The target is an ArsR family transcriptional regulator: MSSGRTQYESDSDTVLSALGNKYSAEILCAAGTPKSAQALSEDIEIPIATCYRRIEELVDAGLLTCEGRELSEKGRRTNIYRRTVDELEVDFSEAEPEFSRKRRTEAKNQLQDQLEE

The starting nanobody, numbered sequentially along its chain: EVQLVESGGGLVQPGGSLRLSCAASGFTFGSYIMGWFRQAPGQEREFVALITPRGSFTDYSDSAKGRFTISRDNAKNTVYLQMNSLKPEDTGVYFCAATNDDGDYRDPSNYEYWGQGTQVTVSS

All structures and binding outcomes described here are computed predictions, and none comes from an experiment.

The first design makes the binder mutations S56→G and N110→S, and predicted affinity falls sharply against the starting nanobody, which serves as the reference. Binder S56, in CDR2, rests against target E56 and hydrogen-bonds to it through both backbone and side chain. Binder N110, in CDR3, has no steady contact, so losing the side chain at 56 is the likelier cause.

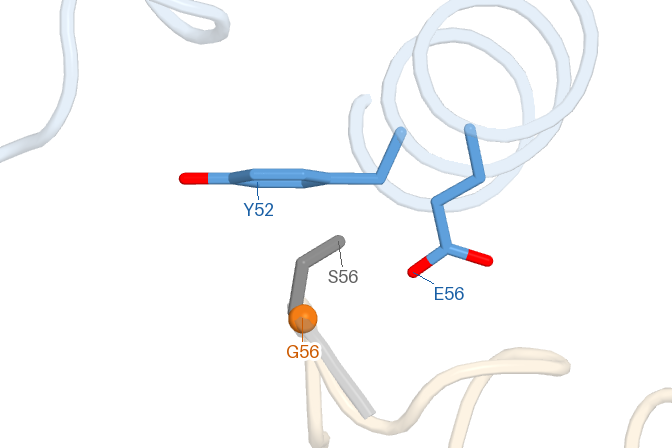
S56→G laid onto the reference pose near target Y52 and E56, with the old side chain gray, the new orange and target residues blue. Each close-up shows one of several predicted models, with close polar atoms joined by dashes; the description keeps to bonds found in a majority of the models.

Combining I33→D in CDR1 with P53→K in CDR2 also brings a large fall in predicted affinity. Both original residues lie against target R53, and the mutant cannot be placed reliably. Aspartate might seem a natural partner for arginine, but arginine also offers a hydrocarbon stem, which may be better served by nonpolar neighbors.

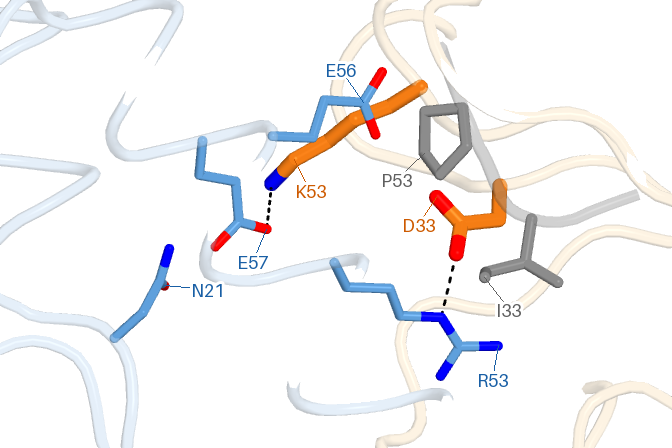
I33→D and P53→K, with target N21, R53, E56 and E57.

With I33→Y and T52→Q, predicted affinity falls steeply. In the reference, binder I33 touches target R53 and binder T52 hydrogen-bonds to target E56. Both replacements are larger and may crowd this target helix, although no dependable model of the complex confirms it.

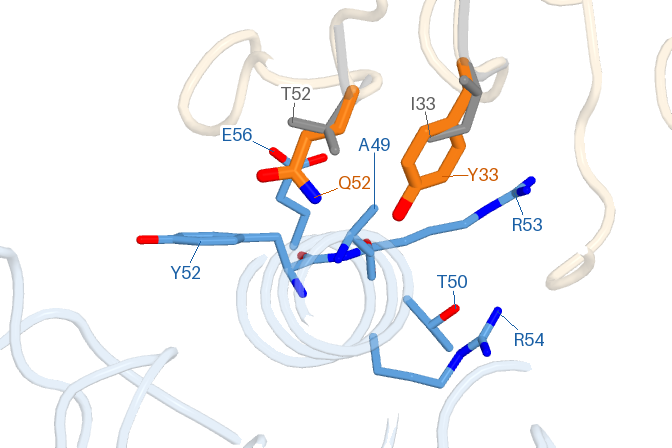
I33→Y and T52→Q on the reference pose, near target Y52, R53 and E56.

The CDR2 pair R54→H and F57→W lowers predicted affinity. Binder R54 forms a salt bridge with target D60, while binder F57 covers target I48, A49 and Y52. A mostly neutral histidine would weaken the charge pairing, and tryptophan may fit the patch poorly, but the mutant's placement is too uncertain to tell.

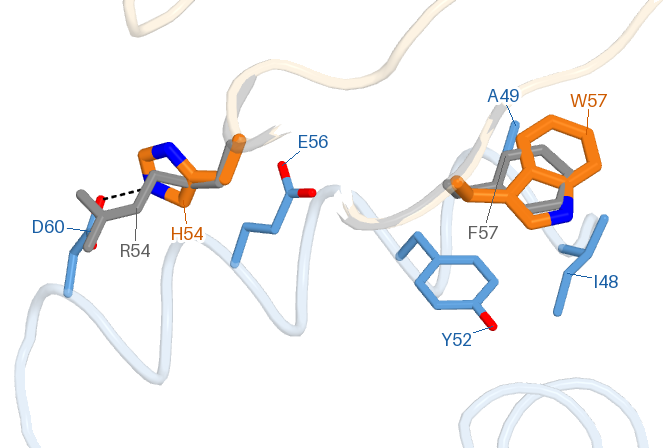
R54→H and F57→W, with target I48, A49, Y52, E56 and D60.

T52→W, made alone, sends predicted affinity far down. The threonine hydroxyl that bonds to target E56 is gone, and no clear binding mode emerges. Binder position 52 probably has room only for a small side chain.

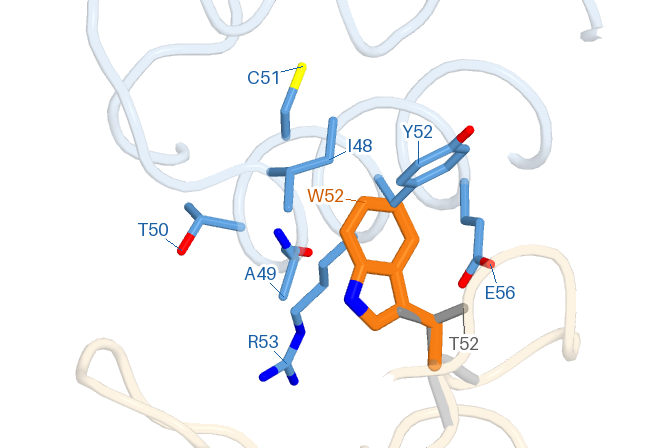
T52→W on the reference pose, near target A49, Y52, R53 and E56.

The next design carries S31→A in CDR1 and Y105→F in CDR3, and its predicted affinity falls. Binder S31 only grazes target R53, whereas binder Y105 hydrogen-bonds to that arginine and leans on target A49. The new geometry is uncertain, but the missing tyrosine hydroxyl is a plausible cause.

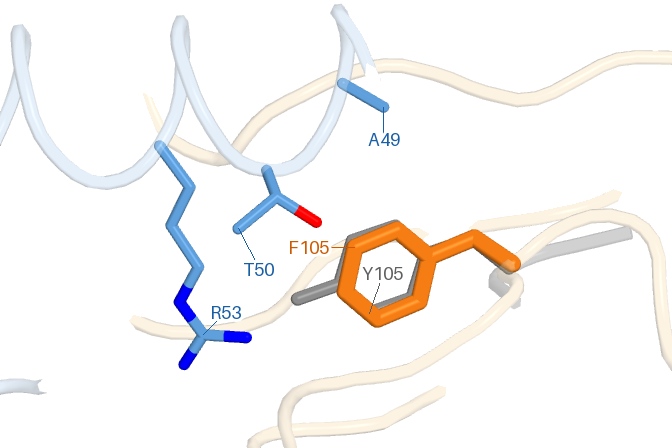
Y105→F, with target A49, T50 and R53.

D101→Q, in CDR3, raises predicted affinity. Either residue makes a backbone hydrogen bond to target R53, so the contacts do not explain the gain. Removing a negative charge from an acidic loop may ease repulsion within the binder. This design becomes the reference.

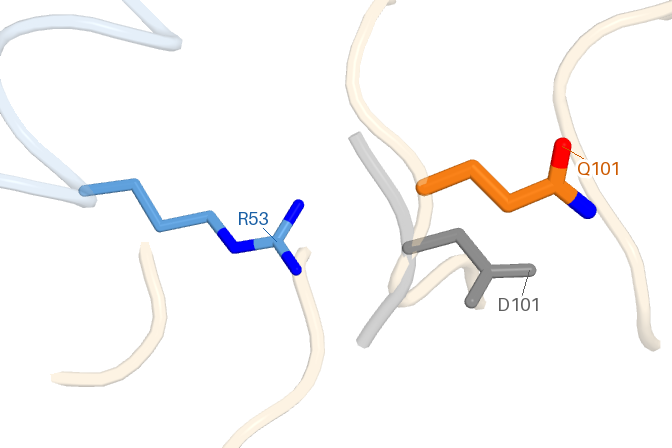
D101→Q beside target R53.

When I33→L and R54→M are added, predicted affinity falls sharply. Leucine changes the shape presented to target R53, and methionine cannot keep the salt bridge to target D60. Without a trustworthy structure, the result speaks only against this pair in this background, and not against either residue alone.

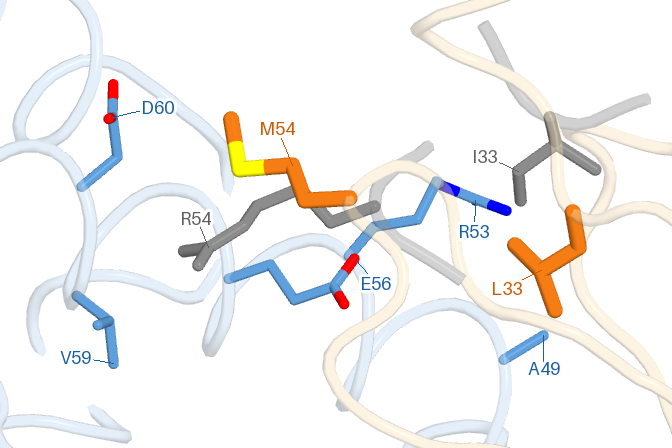
I33→L and R54→M, with target A49, R53, E56, V59 and D60.

N100→Q and D102→E each lengthen a CDR3 side chain by one carbon, and predicted affinity falls. Binder residue 100 keeps its backbone hydrogen bond to target R53 but loses the side-chain one. Binder D102 pairs with both target R53 and R54, while glutamate pairs only with R54. This polar network appears to depend on reach as well as chemistry.

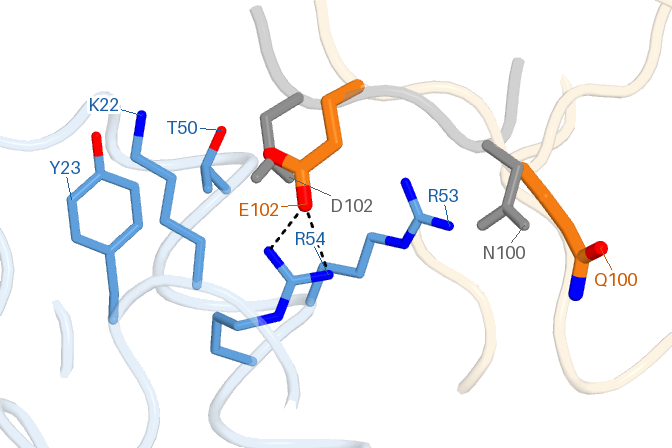
N100→Q and D102→E, with target T50, R53 and R54.

T52→K together with S56→T produces a steep fall in predicted affinity. The two original hydroxyls both bond to target E56, and the mutant finds no convincing placement. Lysine could complement that glutamate's charge, but its length probably counts against it, in keeping with glutamine and tryptophan at binder position 52.

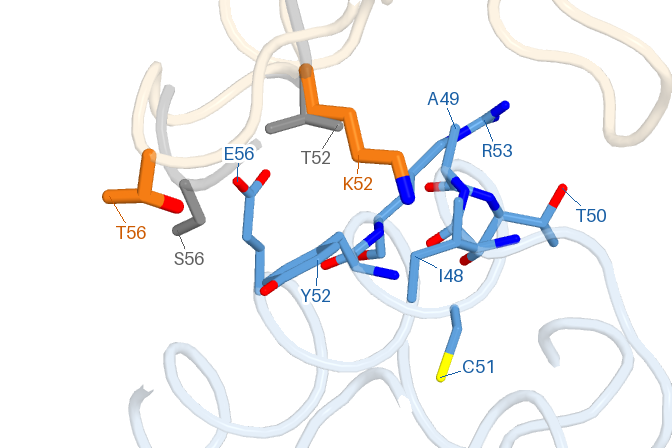
T52→K and S56→T on the reference pose, near target Y52, R53 and E56.

With G103→D and Y105→I in CDR3, predicted affinity drops far below the reference. Binder G103 scarcely meets target P47 and T50, whereas the aspartate gains a salt bridge to target K22, and binder D102 adds a backbone hydrogen bond to target T50. Isoleucine still touches target A49 but loses the hydrogen bond to R53. That loss, or the loss of glycine's flexibility, may outweigh the new contacts.

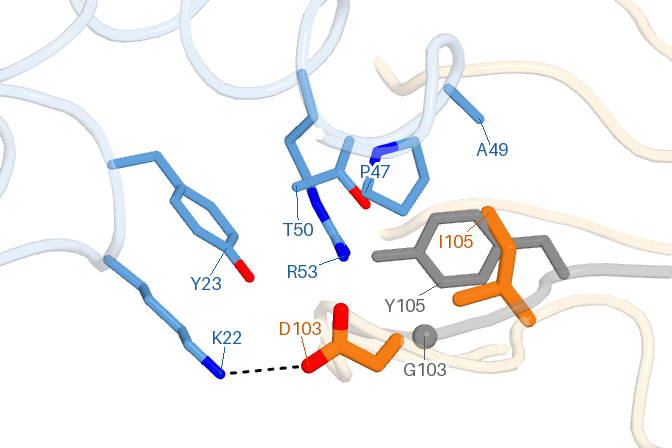
G103→D and Y105→I, with target K22, P47, A49, T50 and R53.

Pairing R54→M with S56→F makes predicted affinity rise. Methionine gives up the salt bridge to target D60 but retains the packing and backbone bond with E56. Phenylalanine also keeps a backbone bond to target E56, and trades serine's side-chain bond for a wider footprint, adding target I55, V59 and Y81 to Y52 and E56. Meanwhile, binder Y105 gains packing against target R53 as binder P53 loses it. Burying more nonpolar surface probably repays the lost polar bonds, and both mutations enter the reference.

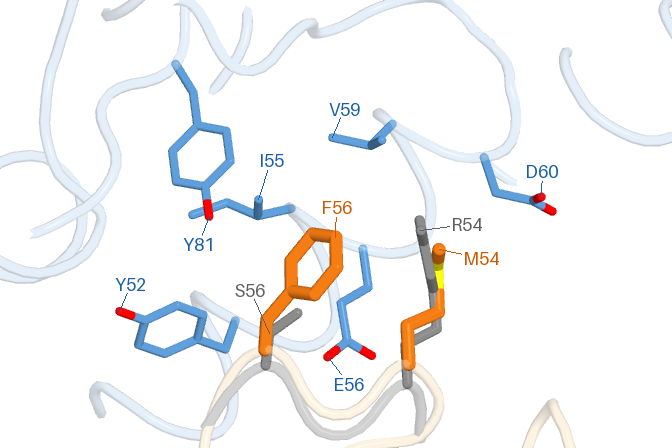
R54→M and S56→F, with target Y52, I55, E56, V59, D60 and Y81.

On this background, I33→L with D102→E lowers predicted affinity greatly. Leucine only brushes target R53, and glutamate again holds target R54 but not R53, although binder M54 gains contact with target D60. A looser grip on target R53 is a likely explanation.

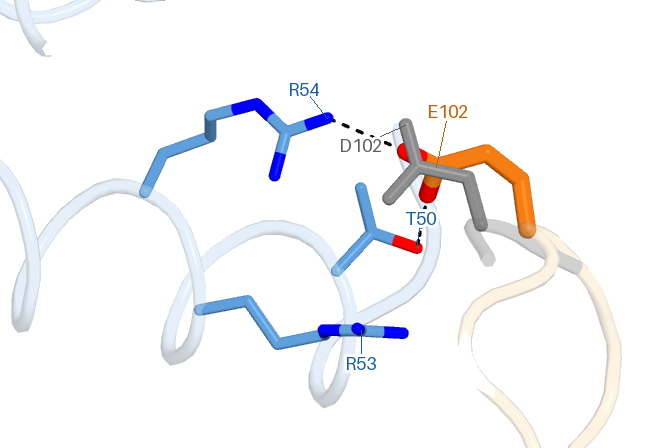
D102→E, with target T50, R53 and R54.

I33→L is next combined with D107→S in CDR3, and predicted affinity rises. Leucine again makes little contact with target R53, and neither residue at binder position 107 steadily touches the target, so the contacts leave the gain unexplained. The result does suggest that D102→E was the main liability in the preceding design. L33 and S107 are carried forward.

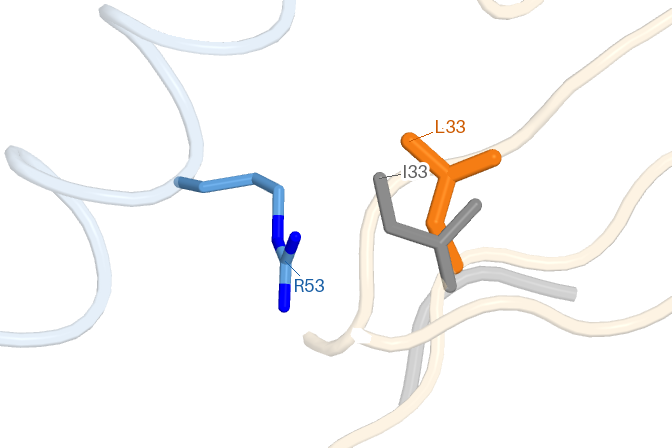
I33→L beside target R53.

Under M54→R and F56→G, predicted affinity falls a long way. Arginine restores the salt bridge to target D60, but glycine keeps only its backbone bond, abandoning the packing against target Y52, I55, E56 and V59. Neighboring binder G55 also loses its backbone bond to target E56. The recovered charge pair seems unable to replace the ring.

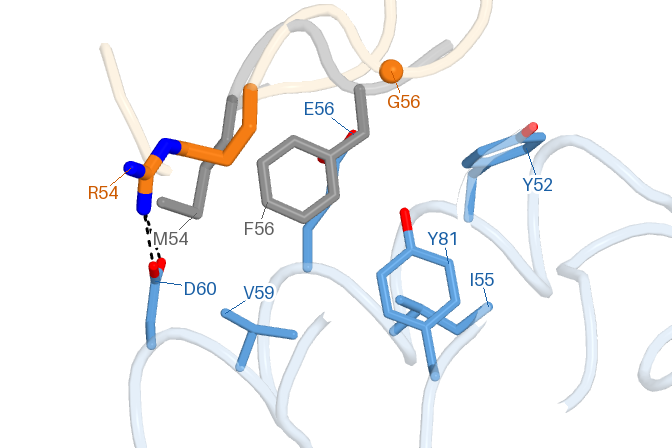
M54→R and F56→G, with target Y52, I55, E56, V59 and D60.

A design with F57→Y and N110→S shows a rise in predicted affinity and becomes the reference. Tyrosine covers target I48, A49 and Y52 just as phenylalanine does, and binder position 110 still has no lasting contact. The contacts offer no reason for the gain, and neither mutation can be credited alone.

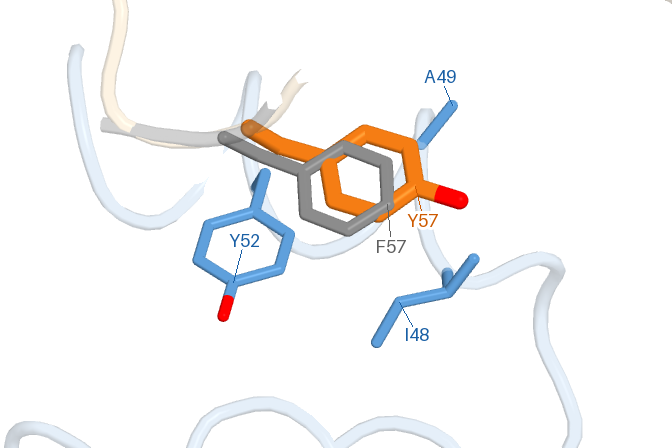
F57→Y, with target I48, A49 and Y52.

F56→G by itself causes a sharp fall in predicted affinity. Its backbone bond to target E56 survives, but the packing against target Y52, I55 and E56 disappears, as does the backbone bond from binder G55. This isolates the value of the phenylalanine, which may both bury surface and steady the loop. The reference stands.

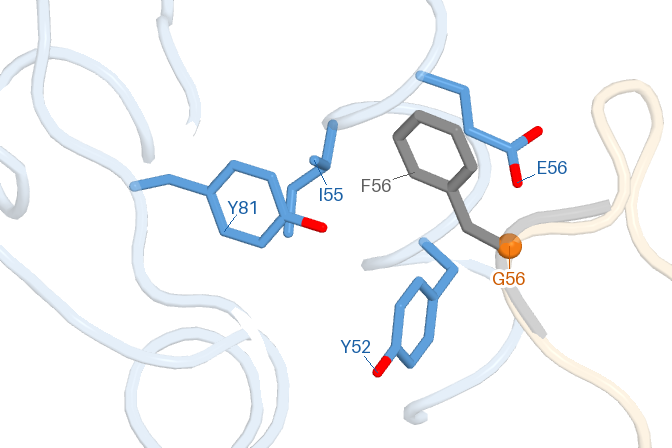
F56→G, with target Y52, I55, E56 and Y81.

The best design overall carries I33→L, R54→M, S56→F, F57→Y, D101→Q, D107→S and N110→S. Its predicted affinity is far above that of the start, and its interface is modelled with confidence.

Its sequence is: EVQLVESGGGLVQPGGSLRLSCAASGFTFGSYLMGWFRQAPGQEREFVALITPMGFYTDYSDSAKGRFTISRDNAKNTVYLQMNSLKPEDTGVYFCAATNQDGDYRSPSSYEYWGQGTQVTVSS

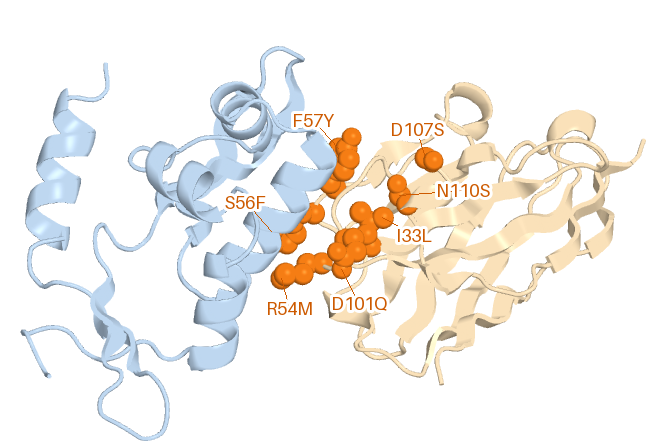
The final complex, with the target pale blue, the binder pale orange and side chains that differ from the start as orange spheres.

The predictions favor a binder that grips R53 and E56 on one target helix and covers the adjoining nonpolar surface with aromatic rings. In CDR2, this means phenylalanine at 56 against target Y52, I55 and E56, and tyrosine or phenylalanine at 57 against target I48, A49 and Y52. Target E56 takes hydrogen bonds from a compact threonine at binder position 52 and from the backbone of binder residues 54 to 56. With binder F56 present, methionine serves at 54, and the salt bridge to target D60 is dispensable.

Around target R53, the favored binder has an aliphatic side chain at 33, backbone bonds from N100 and Q101, a tyrosine at 105 that both packs and hydrogen-bonds, and a short aspartate at 102 that also engages target R54. The clearest changes to avoid in the binder are bulk at 52 and glycine at 56. Paired mutations also argue, less directly, against charges at 33 and 53, longer side chains at 100 and 102, and removing the hydroxyl at 105.